The target is a bacterial methylated-DNA-[protein]-cysteine S-methyltransferase DNA binding domain-containing protein.

Target sequence: MRARGSTSSGTNSRWHRVYAAVRRIPRGRVATYGQVAELAGLAGMARQVGYALHALPEGSTVPWHRVVNARGFISMRRSAGGCDVEQRLRLEREGVTFNDAGRLSLEQFCWRPDGDHS

Starting minibinder, 67 residues: QLDVDEVWRAVAKLKRDDGFTDKELAALAARYMQRKGASEAQLRAIFKEQGKKNPNYEKYFLEYIAQ

This is the structural model for those sequences.
């Protein structure tokens, strides 16, 4: 896409890296906003991950549902027109479970990119 | 609190966009609404009403609660 001015191209690049990081999360696993931020070269900028996921269009193939907060709660009520029902149903289809408080176990389900091979 | 319309909007989106089957969606929606506190009587009414639009939802819900 040709830029009209020069000031906004960095934002598109950062969001592309966020989406690429999210696509790496395997089915049945989750990552926190902070973990995605680190993988995208945005360490300490977990809020930017939230903005990037919120900007996804309807029907996106980016698995945004696999991103949760650092306490193991889904927090996508405000994202991409989706609701917490959609995110939860997608995760449950993939075998992720939630306790009575609506929390999933990060110990059990958090993606560890280099831990699965070691 | 339980928002039944929100549940069915999510279900419709998942079926349309992501290849979820009616059987999967009936079970997932029923489990979700149970965890949100819906009684079996409430679920029967909800799925009977949805079954007017697509009979598979009532059919697979009844299979779900029979287990």
């Amino acid at each position: 896409m040709r830029a009209r001015g020069s000031t906004s191209s960095g934002t598109n690049s950062r969001w592309h890296r966020v989406y690429a990081a999210v696509r790496r999360i395997p089915r049945g696993r989750v990552a926190t906003y902070g973990q995605v931020a680190e993988l995208a070269g945005l360490a300490g900028m977990a809020r930017q991950v939230g903005y990037a996921l919120h900007a996804l269009p309807e029907g996106s193939t980016v698995p945004w549902h696999r991103v949760v907060n650092a306490r193991g709660f889904i927090s996508m009520r405000r994202s991409a027109g989706g609701c917490d029902v959609e995110q939860r149903l997608r995760l449950e289809r993939e075998g992720v479970t939630f306790n009575d408080a609506g929390r999933l176990s990060l110990e059990q389900f958090c993606w560890r990119p280099d831990g699965d091979h070691s | 609190q339980l928002d039944v319309d929100e549940v069915w909007r999510a279900v419709a989106k998942l079926k349309r966009d992501d290849g979820f089957t009616d059987k999967e969606l009936a079970a997932l929606a029923a489990r979700y609404m149970q965890r949100k506190g819906a009684s079996e009587a409430q679920l029967r009414a909800i799925f009977k009403e949805q079954g007017k639009k697509n009979p598979n939802y009532e059919k697979y819900f009844l299979e779900y609660i029979a287990q």

All structures and binding effects described here are computational predictions, with no experimental measurements behind them.

## Design 1: Y32I and R35Q

Y32I and R35Q, both in the binder's second helix, make predicted binding weaker. In the starting design, Y32 rests against target V85 and R88, while binder R35 sits near the like charge of R88. Glutamine should ease that repulsion, but the variant has no reliably placed complex. Losing the broad tyrosine ring may cost more than removing the charge saves. The starting design remains the current lead.

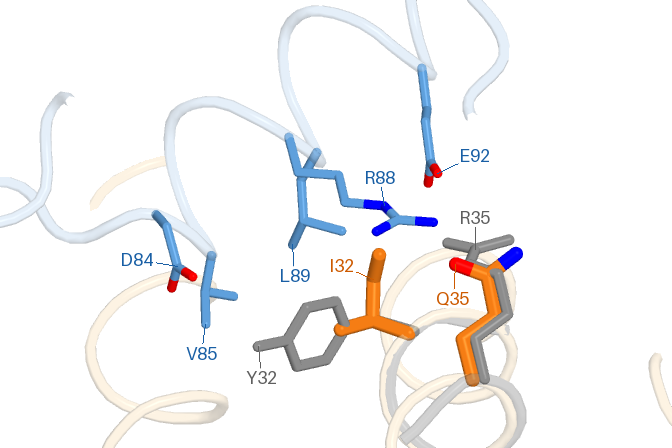
R35Q and Y32I overlaid on the earlier pose, with old side chains in gray, new ones in orange, and target residues including V85 and R88 in blue. Dashes in these pictures mark polar contacts in a single prediction; some don't hold up in repeat predictions, and the text doesn't count them.

## Design 2: D18E and L28H

Pairing D18E in the first helix with L28H in the second is disfavored by the calculation. In the current lead, D18 forms a salt bridge with target R90 and L28 lies against target E92. One mutation lengthens an acid and the other makes a greasy side chain more polar. With the variant's position uncertain, neither can be singled out.

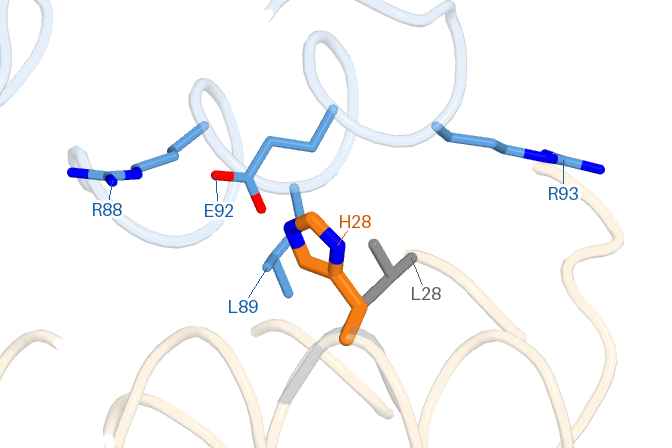
L28H overlaid on the earlier pose, near target R88, L89, E92 and R93.

## Design 3: V11I and Y32D

With V11I and Y32D, the modelled interface deteriorates. V11, in the first helix, only grazes target L89, whereas Y32 covers target V85 and R88. Aspartate might seem a natural partner for that arginine, but it offers little nonpolar surface to the valine. That is a plausible cost, though there is no dependable bound structure to check it against.

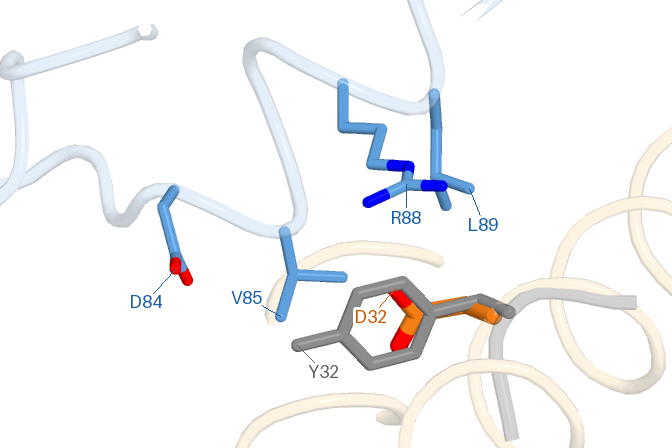
Y32D superimposed on the earlier pose, beside target D84, V85, R88 and L89.

## Design 4: Y32W

Y32W alone has a negative predicted effect. Tryptophan keeps an aromatic ring where tyrosine meets target V85 and R88, yet the binder no longer settles into a clear position. Since the designs carrying isoleucine and aspartate also fall behind, the site probably suits tyrosine's particular size and shape. The current lead keeps Y32.

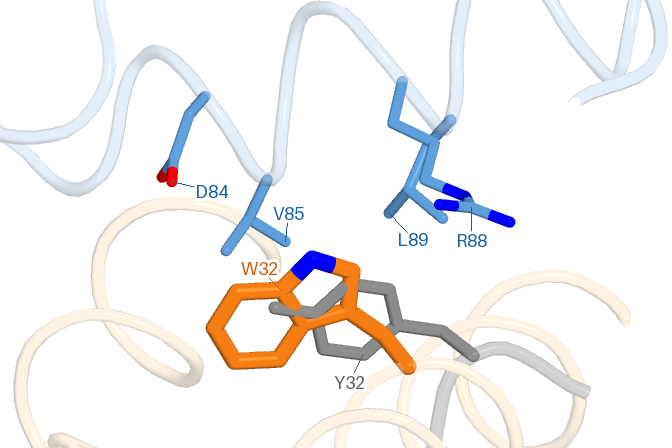
Y32W with target D84, V85, R88 and L89.

## Design 5: F20W

F20W, in the loop between the first two helices, makes predicted binding stronger. Phenylalanine lies against target R90 and R93, and tryptophan keeps both contacts while reaching L89 as well. Aromatic rings sit well against arginine, and the added nonpolar contact may explain the gain, even though binder K13 now comes near the like charge of R90. This design becomes the current lead.

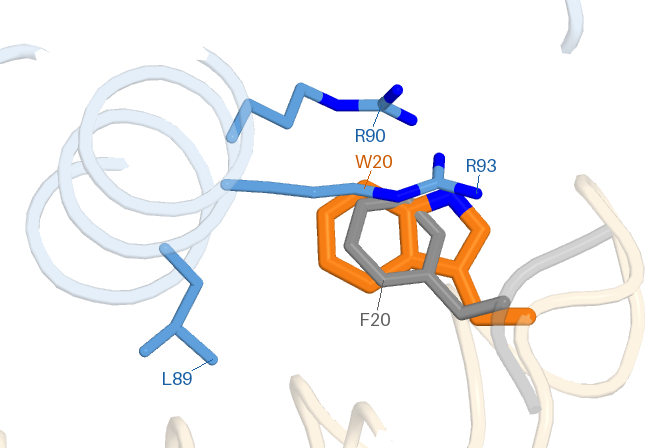
F20W among target L89, R90 and R93.

## Design 6: D18A

The modelled interface improves with D18A. The first helix gives up its salt bridge to target R90, which alanine hardly reaches, and the close approach of binder K13 to R90 also disappears. Relief of that repulsion may help, as may alanine's preference for helices. An exposed salt bridge can be worth little, because water already solvates both charges well. A18 is carried forward.

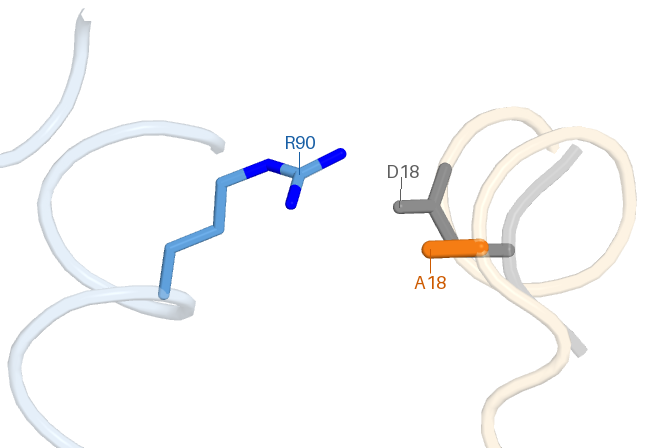
D18A beside target R90.

## Design 7: L28F and Y32A

Together, L28F and Y32A make predicted binding much weaker. In the current lead, L28 lightly brushes target L89, E92 and R93, and Y32 sits on V85 and R88. The mutations effectively move an aromatic ring one turn along the second helix, and no convincing complex results. Stripping position 32 down to a methyl group is a likely cause, though F28 may contribute.

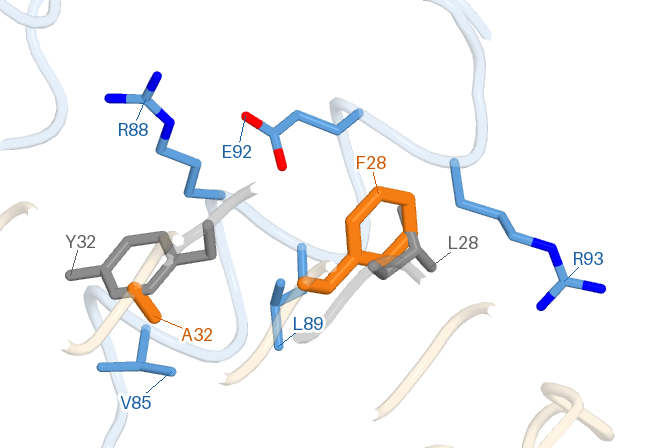
L28F and Y32A with target V85, R88, L89, E92 and R93.

## Design 8: E6Y and W20Y

The calculation strongly disfavors E6Y with W20Y. In the first helix, Y6 removes a negative charge near target D84, keeps the contact with V85 and adds one with C83. In the loop, Y20 still meets target R90 and R93 but loses L89. That loss may matter, but the contacts do not explain so large a drop.

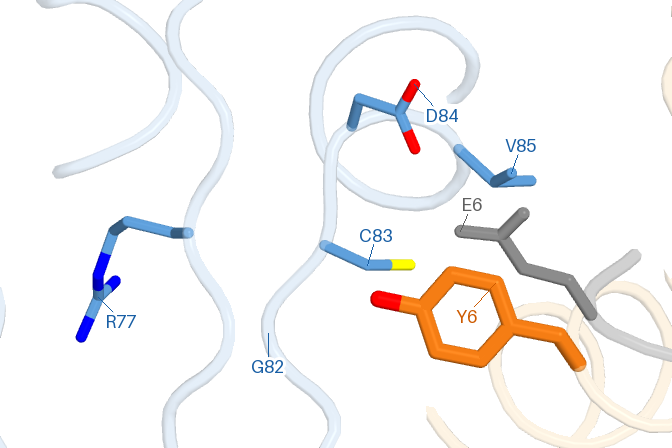
E6Y near target G82, C83, D84 and V85.

## Design 9: E6K and A10V

E6K and A10V, a turn apart on the first helix, have a positive predicted effect. K6 replaces the repulsion from target D84 with a salt bridge and touches G82 as well as V85. V10 keeps alanine's contacts with target V85 and E86 and also reaches G82. Matched charges and fuller packing could each help, and both mutations enter the current lead.

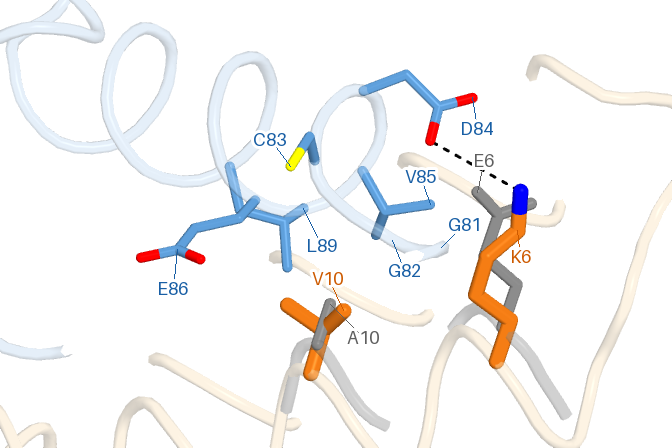
E6K and A10V facing target G82, D84, V85 and E86.

## Design 10: L28F

On its own, L28F weakens predicted binding. Leucine and phenylalanine both lie against target E92 and R93, so the contacts offer no clear reason. Given the earlier result for the design containing L28H, a rigid ring may fit this part of the second helix less comfortably than leucine does. L28 stays.

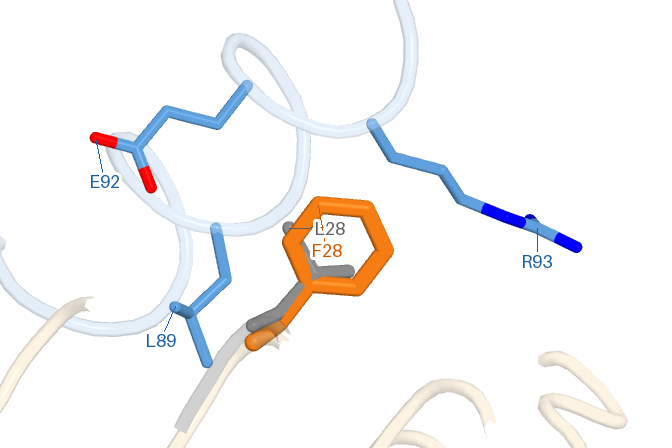
L28F beside target L89, E92 and R93.

## Design 11: W20F

Reverting the loop with W20F leaves predicted binding about the same. Phenylalanine holds on to target R90 and R93 and gives up L89. Tryptophan's earlier advantage therefore seems to depend on the rest of the binder, which has since changed at positions 6, 10 and 18. The current lead retains W20.

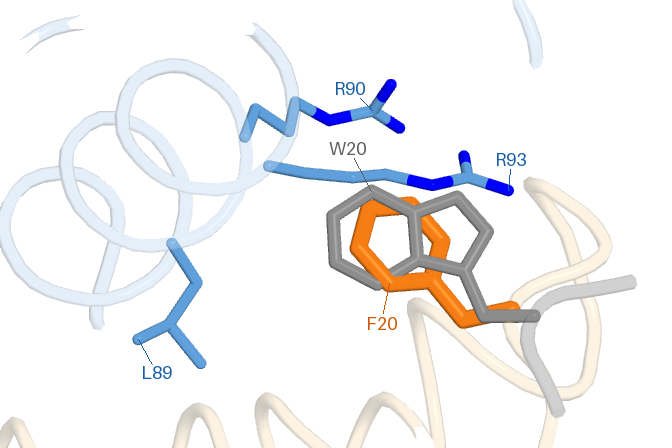
W20F among target L89, R90 and R93.

## Design 12: L2F and R35K

The predicted effect of L2F with R35K is neutral. Position 2, in the binder's opening loop, makes no lasting target contact with either side chain. K35 loses arginine's hydrogen bond to the target F98 backbone and its salt bridge with D100, while staying near R88. Like charges also draw together elsewhere: binder D17 with target E58, and binder K36 with R88.

The contacts look poorer than the outcome suggests, so those arginine bonds may contribute little. Neither mutation is kept.

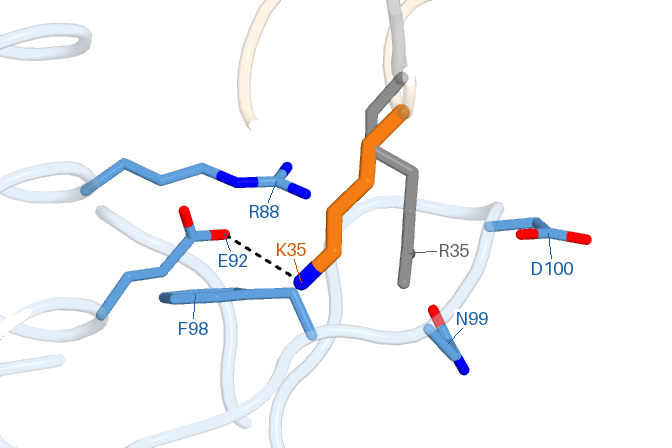
R35K with target R88, E92, F98 and D100.

## Design 13: W20R

With W20R, the modelled interface deteriorates sharply. The tryptophan that spans target L89, R90 and R93 gives way to a positive side chain, and the binder can no longer be placed with confidence. Losing the ring while adding a like charge beside the target arginines is the likely explanation.

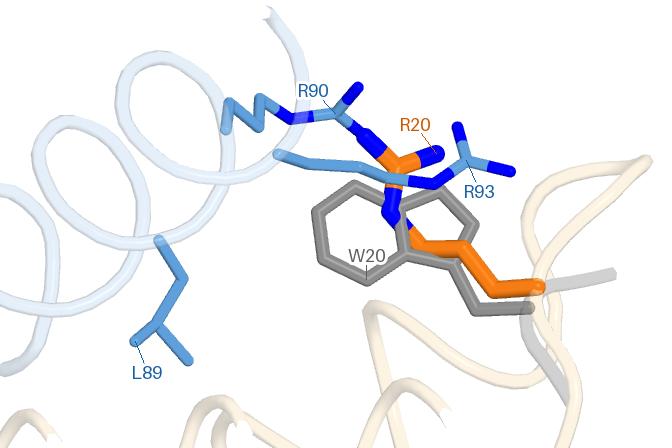
W20R overlaid on the earlier pose, with target L89, R90 and R93.

## Design 14: R35S and K36Q

R35S and K36Q, neighbors in the second helix, are favored by the calculation. S35 gives up the bonds to target F98 and D100, but forms a hydrogen bond with R88 where arginine presented a like charge. Q36 just reaches R88, whereas K36 has no persistent target contact.

Reducing positive charge here plausibly helps, which fits the lack of gain when lysine occupies position 35. Both mutations join the current lead, their separate contributions unknown.

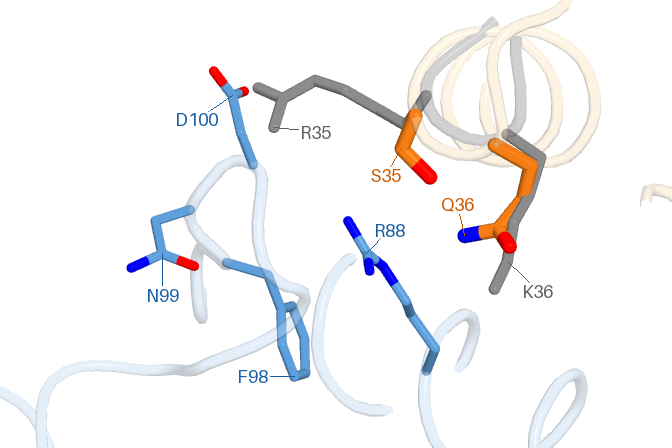
R35S and K36Q near target R88, F98, N99 and D100.

## Design 15: W8M and Y60F

W8M in the first helix and Y60F in the fourth leave the modelled interface essentially unchanged. Neither position is in regular contact with the target before or after mutation, which probably explains why the change matters so little. The current lead stays as it is.

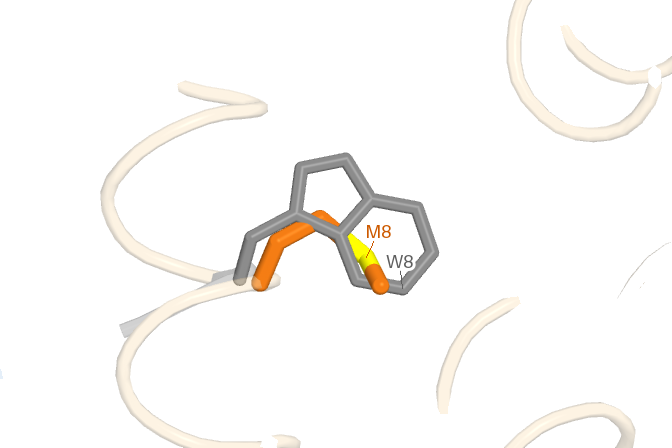
W8M, with no target residue near enough to draw.

## Design 16: L14K and R31S

Predicted binding is far weaker with L14K and R31S. L14, in the first helix, nestles against target E86, L89 and R90. Lysine gains a salt bridge to E86, but loses the packing against L89 and brings a positive charge close to R90. Binder W20 loses its L89 contact too.

In the second helix, R31 only skims target E92 and T97, and serine still skims E92. The disturbed nonpolar cluster around L89 thus looks like the larger problem, although L14K is not tested alone.

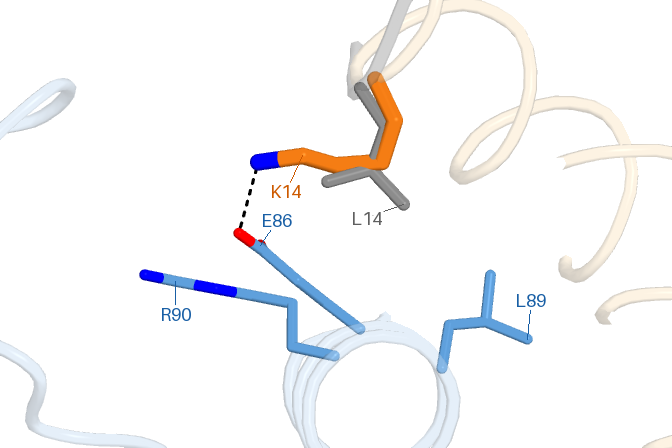
L14K facing target E86, L89 and R90.

## Design 17: K6H and L14K

Combining K6H with L14K has a strongly negative predicted effect. No trustworthy bound arrangement emerges, so only the old contacts offer clues. Histidine, mostly uncharged at neutral pH, is unlikely to replace the K6 salt bridge to target D84, and lysine again displaces the leucine that sits against E86, L89 and R90. Both designs containing L14K fall far behind, suggesting that position 14 needs to be nonpolar.

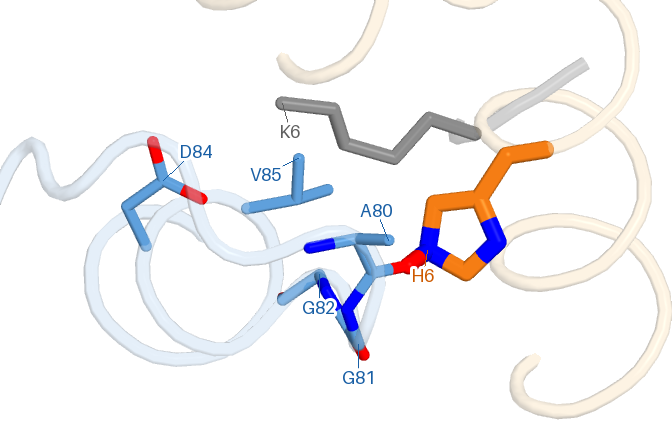
K6H near target G81, G82, D84 and V85.

## Design 18: A18E and E24Q

A18E with E24Q makes no appreciable difference to predicted binding. E18 restores a salt bridge from the first helix to target R90, while Q24, in the second helix, loses glutamate's bridge to R93 and only grazes that residue. The changes may cancel, or both bridges may be minor. Neither mutation is adopted.

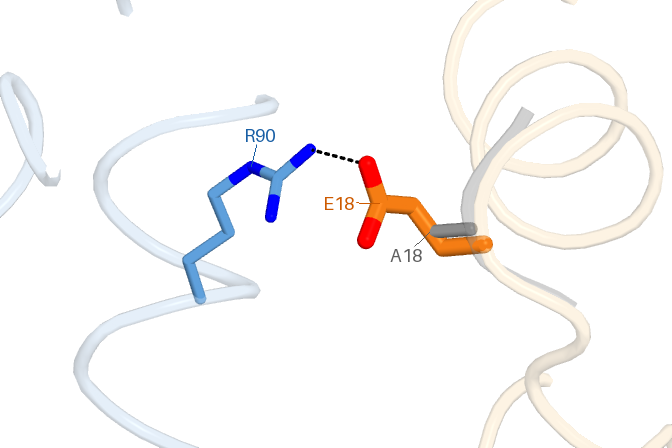
A18E beside target R90.

## The final lead

Design 14 is the best of the series, with predicted binding far stronger than that of the starting design and a confidently modelled interface. It carries E6K, A10V, D18A, F20W, R35S and K36Q.

Final sequence: QLDVDKVWRVVAKLKRDAGWTDKELAALAARYMQSQGASEAQLRAIFKEQGKKNPNYEKYFLEYIAQ

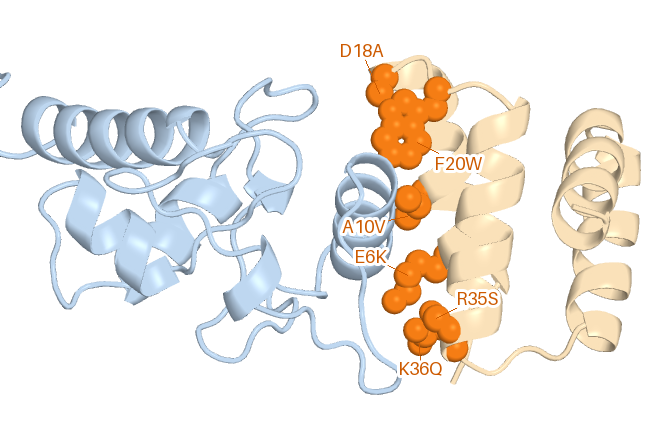
The whole final complex, with the target in pale blue, the binder in pale orange, and side chains that differ from the start as orange spheres.

## What this target wants from a binder

The predictions favor a binder that covers V85 and L89, the nonpolar residues on an otherwise highly charged target helix. Binder V10, L14, W20 and Y32 supply that cover, with L28 alongside against target E92 and R93. The preferred side chains are a compact nonpolar one at position 10, leucine at 14 and 28, and tyrosine at 32. Position 20 suits tryptophan or, in the later background, phenylalanine.

Around this core, the calculation favors matching the local charge. Binder K6 pairs with target D84, K13 with E58 and E86, and E24 with R93, although none of these bridges is tested in isolation. Neutral polar residues at binder positions 35 and 36 suit the neighborhood of target R88, and alanine is enough at binder position 18.

The predictions argue against positive charges at binder positions 14 and 20, rings at 28, and any of the tested replacements for Y32. Above all, they favor keeping the nonpolar packing intact over trading it for another salt bridge.